Scientist: The target is a DUF4873 domain-containing protein from Streptomycetaceae, possibly just one domain of it. The site spans helical and loop residues and a neighbouring strand, and the binder is an antibody Fv.

Target: MGTSSYEGPAMVLAGGLEIRVHAELTAETPRHGQTGWRGTLQAEEAGEDFESMHESHSGRLRLYDGREGAFTVTRAVQGFGRTTLRITGSGSIPF

Starting design: VH: EVQLVQSGAEVKKPGASVKVSCKASGYSFTIYNMYWVRQAPGQGLEWIGEIDPEEGETNFNEKFKSRATLTVDTSTSTAYLELSSLRSEDTAVYYCARLLYYKYWGQGTLVTVSS VL: DIQMTQSPSSLSASVGDRVTITCKASQNISKSLAWFQQKPGKAPKGLIRSASYLESGVPSRFSGSGSGTDFTLTISSLQPEDFATYYCQQLYYLPYTFGQGTKVEIK

Predicted structure:
Amino acid sequence: MGTSSYEGPAMVLAGGLEIRVHAELTAETPRHGQTGWRGTLQAEEAGEDFESMHESHSGRLRLYDGREGAFTVTRAVQGFGRTTLRITGSGSIPF
Amino acid sequence: EVQLVQSGAEVKKPGASVKVSCKASGYSFTIYNMYWVRQAPGQGLEWIGEIDPEEGETNFNEKFKSRATLTVDTSTSTAYLELSSLRSEDTAVYYCARLLYYKYWGQGTLVTVSS
Amino acid sequence: DIQMTQSPSSLSASVGDRVTITCKASQNISKSLAWFQQKPGKAPKGLIRSASYLESGVPSRFSGSGSGTDFTLTISSLQPEDFATYYCQQLYYLPYTFGQGTKVEIK
Repeated sequence: MGTSSYEGPAMVLAGGLEIRVHAELTAETPRHGQTGWRGTLQAEEAGEDFESMHESHSGRLRLYDGREGAFTVTRAVQGFGRTTLRITGSGSIPF
Repeated sequence: EVQLVQSGAEVKKPGASVKVSCKASGYSFTIYNMYWVRQAPGQGLEWIGEIDPEEGETNFNEKFKSRATLTVDTSTSTAYLELSSLRSEDTAVYYCARLLYYKYWGQGTLVTVSS
Repeated sequence: DIQMTQSPSSLSASVGDRVTITCKASQNISKSLAWFQQKPGKAPKGLIRSASYLESGVPSRFSGSGSGTDFTLTISSLQPEDFATYYCQQLYYLPYTFGQGTKVEIK
């Protein structure tokens, strides 16, 4: 039994915005049978609506093949021309 | 509505310490770093440092690193700045502000250091 | 440390004027620059992030531009409530340094 993962392009859907990101996601199966997923979403800082999305603390993530998952934001950091959100899935694993 | 409410003005003597609080509300406290900035009378803004409220990790302007301590209490959503070995040059208004983008600022806390 | 130099240090202008303030970074900071407005006795207020992105609630007469080392804040038609001191700040490298400020006064 391995951990599934996703790394690649994705689209954040929040508040009517569609924002291109690079996603690095990991699925986990906790010992108590509750399956989860988490990861990071990165966008370039300048001109990205990514920052406006973090105020809502949630969104949907659409992967390159059209699968979607809901998420919440647990951290937001900035540096070196990038904004990075750390997210936790709030439903089904989309990968 | 996001609010940052700071503790009241302080008068201190040289050599003392001061601890300024910043109580946050209206957002999930641990998502964003808290910044501290000061402004001496008639002067510009000076960045002091920041704290990650989830992990407790801090970054400082080297000017303050030996005398400044940043802490949080996540149960009360409150951030603290403590500045020790005060000098008259530390007389300033001290502000907390939320990363990202400094959109939300506290009202400021005047610290006066005088003999 | 990255030095941020604002120009001018002060200016006098009339209501309706176009005002331009510049900020120069001592190193390339990409677009990681914010602009703030501060009125006497008040905390600073964020105007622009990422060099050109207006914060919510900021009037459209404010605009920002630039990348790399040279940045500009423009007020297209100055209003009475715009008389204040303006600061830039870089957010690329620690410590996150401010410019020295530009005071905009009514004439």

How should I read the results?

Colleague: Every structure and outcome here is a computed prediction, and none is a measurement. Numbering runs sequentially along each chain. H: and L: mark the binder's heavy and light chains, and residues without a prefix are the target's. Each round is compared with the incumbent, the best design so far.

Scientist: What does H:Y101F + L:K31V do?

Colleague: The pair is predicted to be beneficial and becomes the incumbent. Without its hydroxyl, the CDR-H3 ring moves from Q78 to E51 and H54. In CDR-L1, lysine only grazes E45, while valine rests against A46. Framework residue L:R49 gains a salt bridge to D49, though H:Y32 and H:L100 lose some contacts. Better nonpolar packing may explain the gain, but neither mutation is isolated.

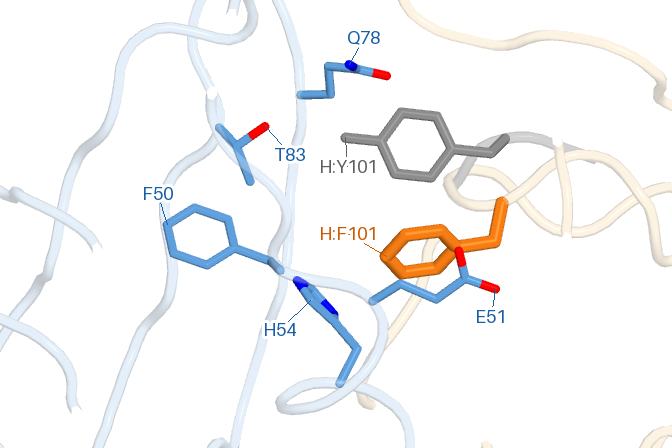
H:Y101F is shown near E51, H54 and Q78, with the old side chain gray, the new one orange and target residues blue. Throughout, dashed lines are the polar contacts of just the one model drawn; the text counts only contacts that most of the models share.

Scientist: And H:I31R + L:S32K?

Colleague: That is far inferior by the score, with no reliable pose. H:I31 in CDR-H1 lies against H57, T74 and R75, and its backbone hydrogen-bonds to R75 and A76. Arginine there may repel R75, while lysine replaces the serine that hydrogen-bonds to E45.

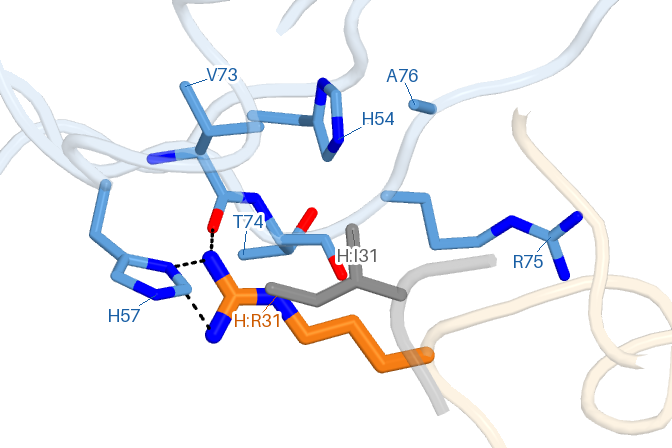
H:I31R is shown with H57, T74, R75 and A76.

Scientist: What about H:L100V + L:S32D?

Colleague: It is expected to be a much weaker binder. Leucine in CDR-H3 touches A76 and Q78, but the shorter valine keeps only Q78. L:D32 trades the bond to E45 for bonds to the backbone of F80 and G81, plausibly because the two acids repel. L:S50 also loses its bond to E45.

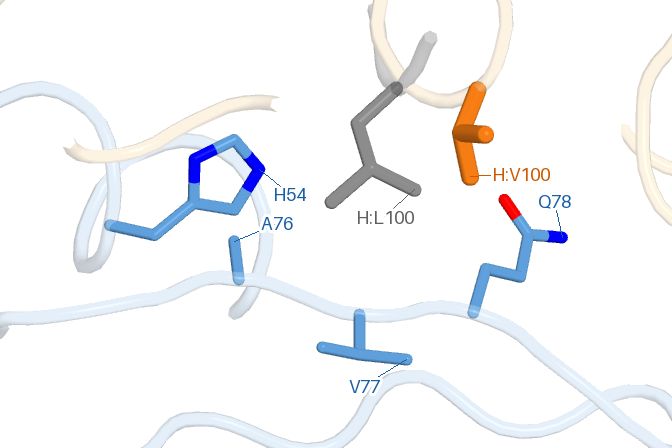
H:L100V is shown with A76, V77 and Q78.

Scientist: How does H:I31L + L:Y92A fare?

Colleague: The prediction is strongly deleterious, and the pose is uncertain. Leucine branches differently from isoleucine and may fit the strand less well. Alanine removes the CDR-L3 ring that lies against F80 and G81.

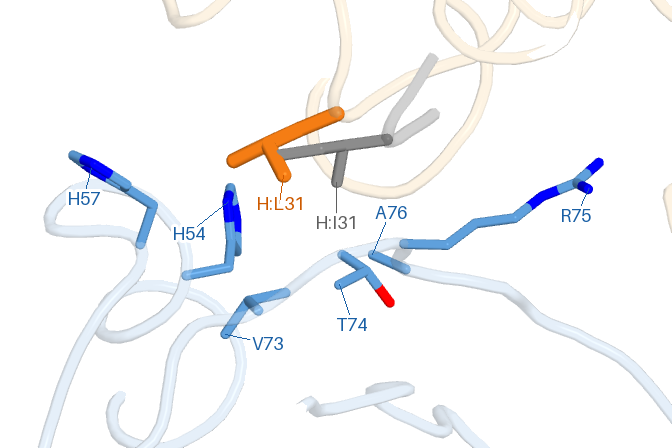
H:I31L is shown beside H57, T74 and R75.

Scientist: Suppose we take H:D52E + H:E55S in CDR-H2.

Colleague: By the score, that is far inferior. H:E52 keeps the salt bridge to R75, and H:E55 only brushes R86 before serine drops that contact. However, H:I31 and H:N33 lose hydrogen bonds to R75, and H:E54 loses its bridge to R86. The longer acid may disturb the arrangement around R75.

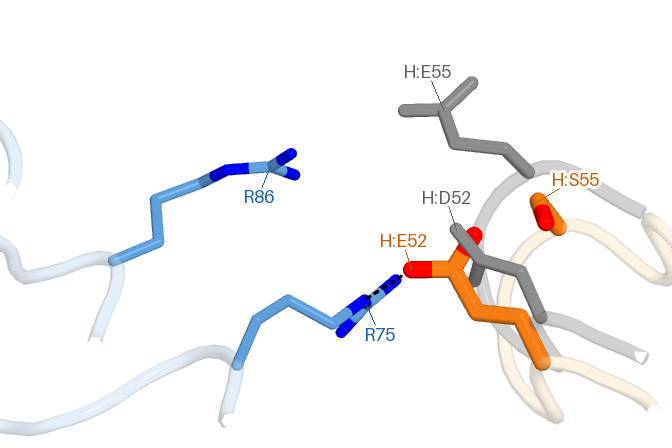
H:D52E + H:E55S is shown with R75 and R86.

Scientist: What comes of H:N33F + H:E54W + L:E55Y?

Colleague: A much weaker binder is expected, with no dependable placement. Tyrosine removes an acid close to E51, which could ease repulsion. But the heavy-chain rings replace H:N33's hydrogen bond to R75 and H:E54's salt bridges to R75 and R86, probably a greater cost.

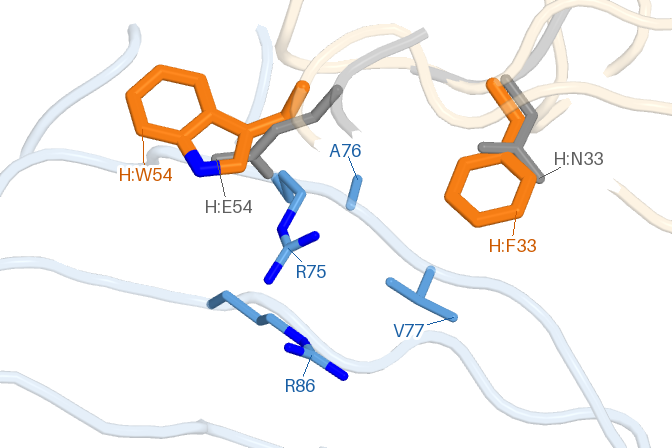
H:N33F + H:E54W is shown with R75 and R86.

Scientist: And H:Y32F + L:Y92T?

Colleague: These are predicted to be highly deleterious, leaving the pose unresolved. H:Y32 touches H54 and A76 and hydrogen-bonds to H54, and phenylalanine lacks its hydroxyl. Threonine also takes the ring away from F80, so either could be responsible.

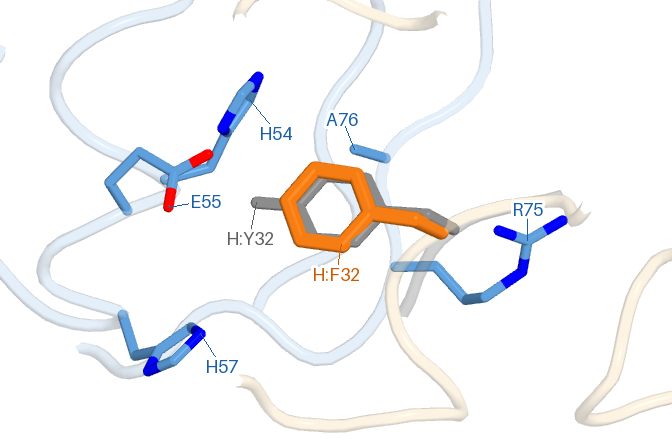
H:Y32F is shown near H54 and A76.

Scientist: What happens with H:L100S + L:Y96L?

Colleague: The variant is far inferior by the score and has no trustworthy pose. Small, polar serine probably cannot replace leucine's packing on A76 and Q78. L:Y96 in CDR-L3 scarcely reaches Q78, so its contacts explain little.

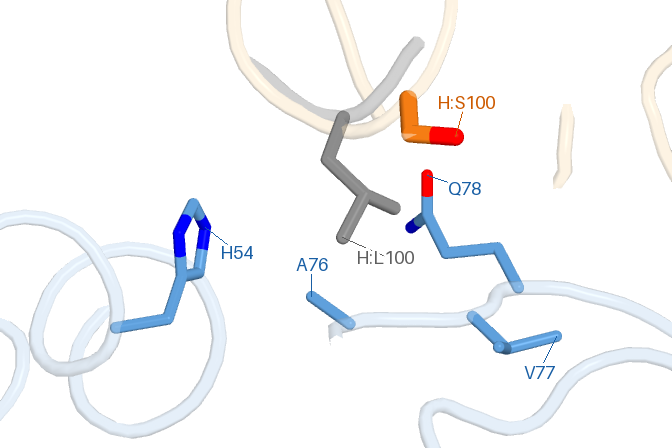
H:L100S is shown with A76 and Q78.

Scientist: How about H:D52N + H:E54R?

Colleague: Predicted binding is much weaker, and no clear pose emerges. Both acids form salt bridges to R75 in the incumbent. Neutralizing one and reversing the other likely makes CDR-H2 repel this arginine patch.

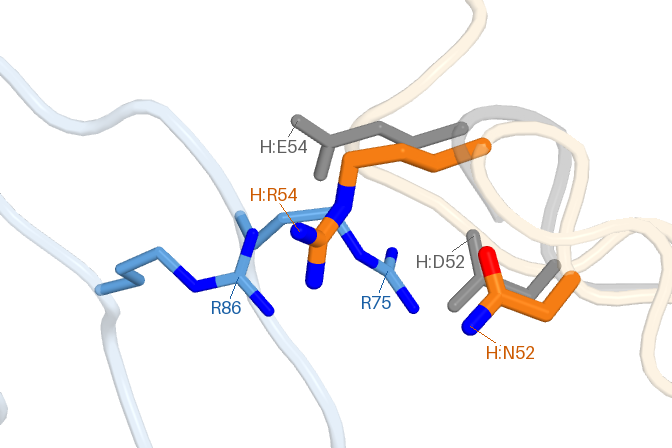
H:D52N + H:E54R is laid onto the incumbent's pose beside R75 and R86.

Scientist: What of H:S28D + H:Y32W + H:L100F?

Colleague: The combination is predicted to be severely deleterious, with its placement in doubt. H:S28 in CDR-H1 only skims H57. The other two positions both touch A76, where larger rings may crowd the strand.

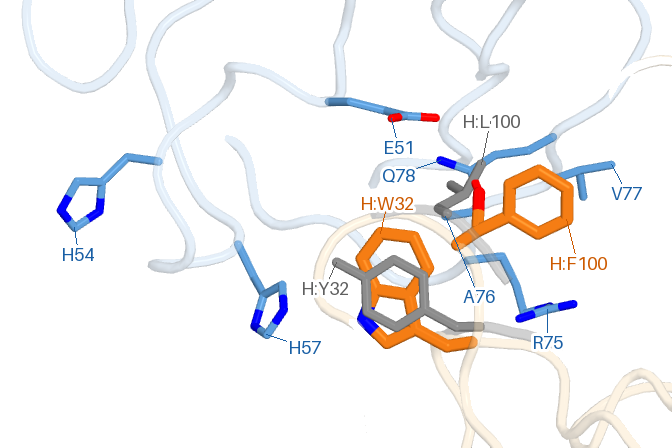
H:Y32W + H:L100F is shown with H54, A76 and Q78.

Scientist: And L:Y53T + L:Y92H?

Colleague: It is inferior by the score. In CDR-L2, threonine gives up tyrosine's packing and hydrogen bond at G47. Histidine still touches F80, but loses G81 and the backbone-to-backbone bond with F80. L:S32 also lets go of E45, and L:R49 of D49.

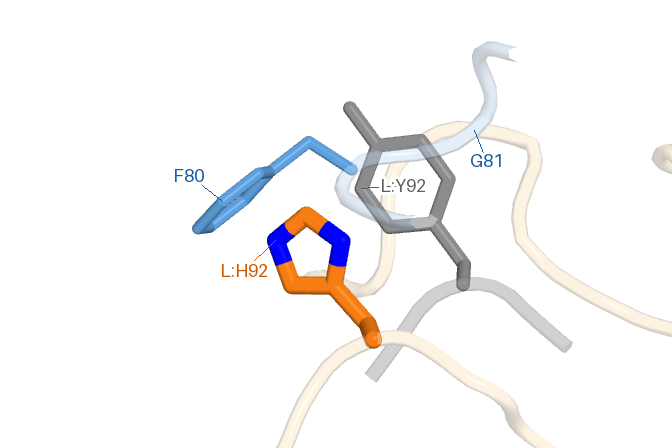
L:Y92H is shown with F80 and G81.

Scientist: What does L:Y53T + L:Y93I give?

Colleague: This one is expected to be a stronger binder, and it becomes the incumbent. L:T53 again loses the bond to G47 and only brushes D49, while isoleucine in CDR-L3 touches F80 as tyrosine does. The contacts don't explain the gain. Since L:Y53T appears in both rounds, L:Y92H is the likelier cause of the previous loss.

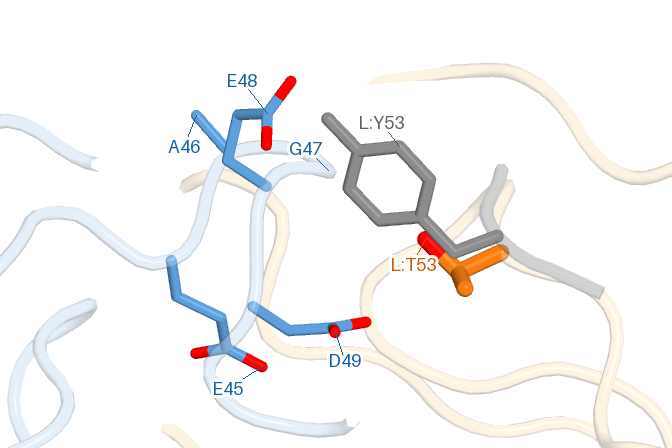
L:Y53T is shown near G47 and D49.

Scientist: From there, what about H:I31A + L:I93P?

Colleague: The pair is predicted to be very deleterious, and the pose is unreliable. Alanine removes most of the side chain lying against H57, T74 and R75. Proline may distort CDR-L3 beside L:Y92's backbone bond to F80.

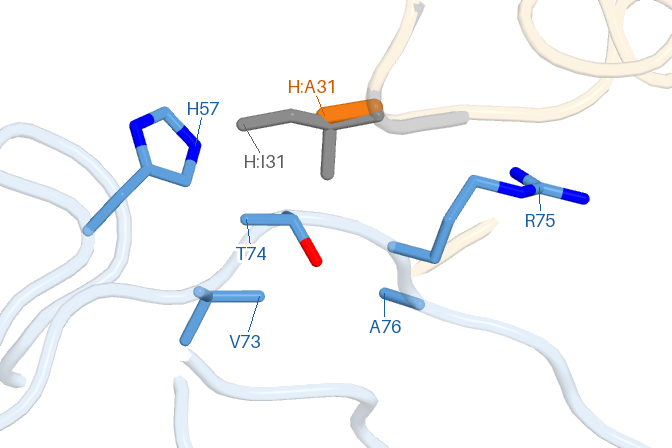
H:I31A is laid onto the incumbent's pose beside H57, T74 and R75.

Scientist: And H:Y32H + H:D52Y?

Colleague: The score puts it far below the incumbent, without a settled pose. H:Y32 now hydrogen-bonds to H57, which the shorter histidine may not reach. Tyrosine at H:52 replaces the charge that pairs with R75 with a bulky ring.

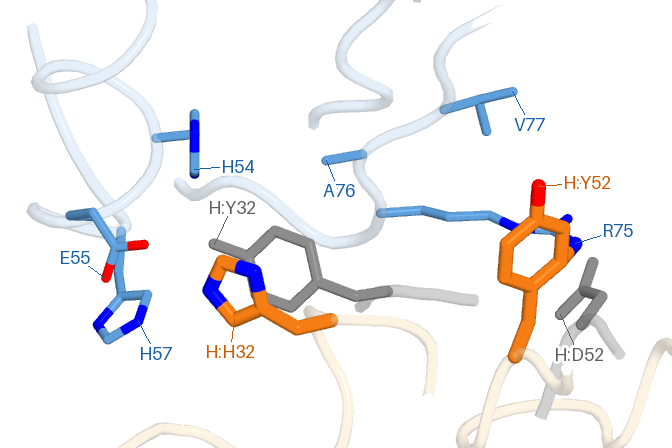
H:Y32H + H:D52Y is shown with H57, R75 and A76.

Scientist: How does H:I31Q + L:Y92V compare?

Colleague: Expect a much weaker binder, with no convincing placement. Glutamine puts a polar group where isoleucine packs along the strand, and valine probably covers less of F80 and G81 than tyrosine does.

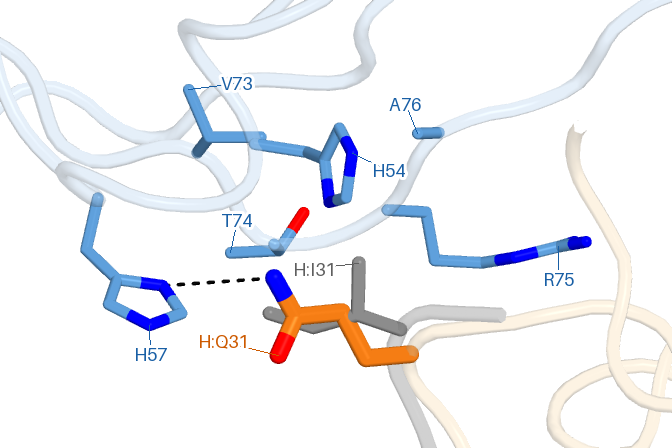
H:I31Q is shown beside H57, T74 and R75.

Scientist: What about H:D52K + H:L100V?

Colleague: That is far inferior by the score, and its pose is undetermined. Lysine turns a salt bridge with R75 into likely repulsion. Valine shortens a side chain that now spans A76, V77 and Q78.

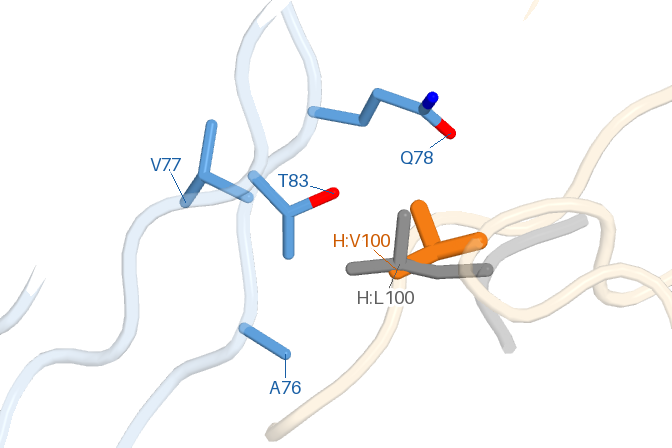
H:L100V is shown with A76, V77, Q78 and T83.

Scientist: And L:S50H + L:Y92T?

Colleague: They are predicted to be strongly deleterious, and the binder shifts. Histidine in CDR-L2 loses serine's hydrogen bond to E45 and only grazes G81, while threonine hardly reaches F80. L:S32 loses E45 too, and H:Y32 loses its bond to H57. New packing by H:I31 and H:L100 apparently cannot compensate.

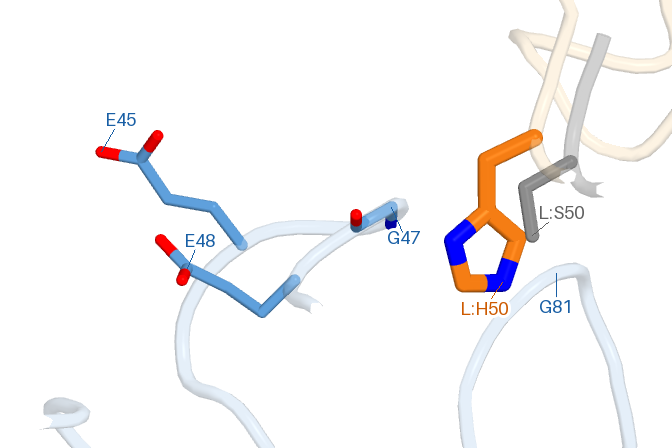
L:S50H is shown near E45 and G81.

Scientist: What does H:S28I + H:N33D + L:I93S do?

Colleague: It is superior by the score and becomes the incumbent. H:I28 packs against H57, where serine has no steady contact. H:D33 turns a hydrogen bond with R75 into a salt bridge, and L:S93 still touches F80. H:I31 gains V73, H:F101 gains T83, and L:R49 bridges to E48. The added charge pairing and packing both plausibly help, though their shares are unknown.

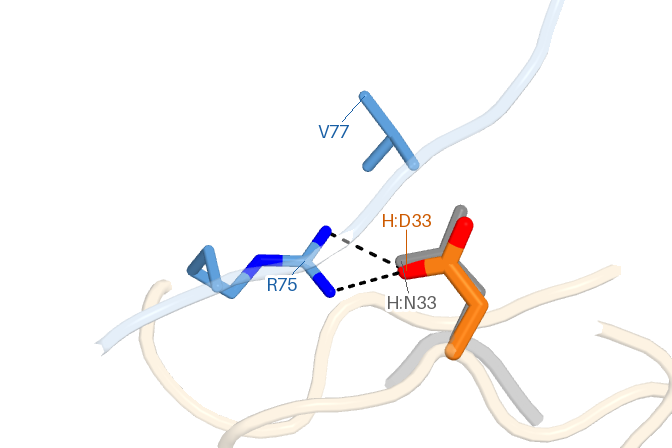
H:N33D is shown with R75 and V77.

Scientist: Which design is best overall?

Colleague: That last one, which carries H:S28I + H:N33D + H:Y101F + L:K31V + L:Y53T + L:Y93S. It is far superior to the start by the score, and its interface is confidently predicted.

Final design: VH: EVQLVQSGAEVKKPGASVKVSCKASGYIFTIYDMYWVRQAPGQGLEWIGEIDPEEGETNFNEKFKSRATLTVDTSTSTAYLELSSLRSEDTAVYYCARLLFYKYWGQGTLVTVSS VL: DIQMTQSPSSLSASVGDRVTITCKASQNISVSLAWFQQKPGKAPKGLIRSASTLESGVPSRFSGSGSGTDFTLTISSLQPEDFATYYCQQLYSLPYTFGQGTKVEIK

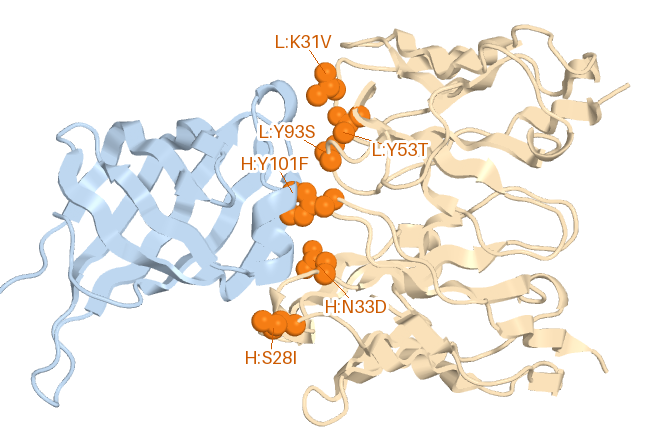
The whole final complex is shown with the target pale blue, the binder pale orange and the side chains that differ from the start as orange spheres.

Scientist: So what does this target want from a binder?

Colleague: The predictions favor acids around its arginines, with H:D33 and H:D52 pairing with R75 and H:E54 with R86. Along the strand and H57, they favor nonpolar side chains at H:I28, H:I31 and H:L100, plus H:Y32 with its hydroxyl. H:F101 packs against F50 and T83, and H:Y102 hydrogen-bonds to E51.

On the light chain, they favor small hydrogen-bonding residues at L:S32 and L:S50 for E45, nonpolar L:V31 by A46, basic L:R49 for E48 and E51, and the ring of L:Y92 against F80 and G81. L:53 and L:93 appear able to do without tyrosine.

They disfavor positive charge or bulky rings in place of R75's polar partners, charge at L:32, and replacing H:I31, H:Y32, H:D52, H:L100 or L:Y92, even with similar residues. Every round combines mutations, so these preferences at single positions remain inferences.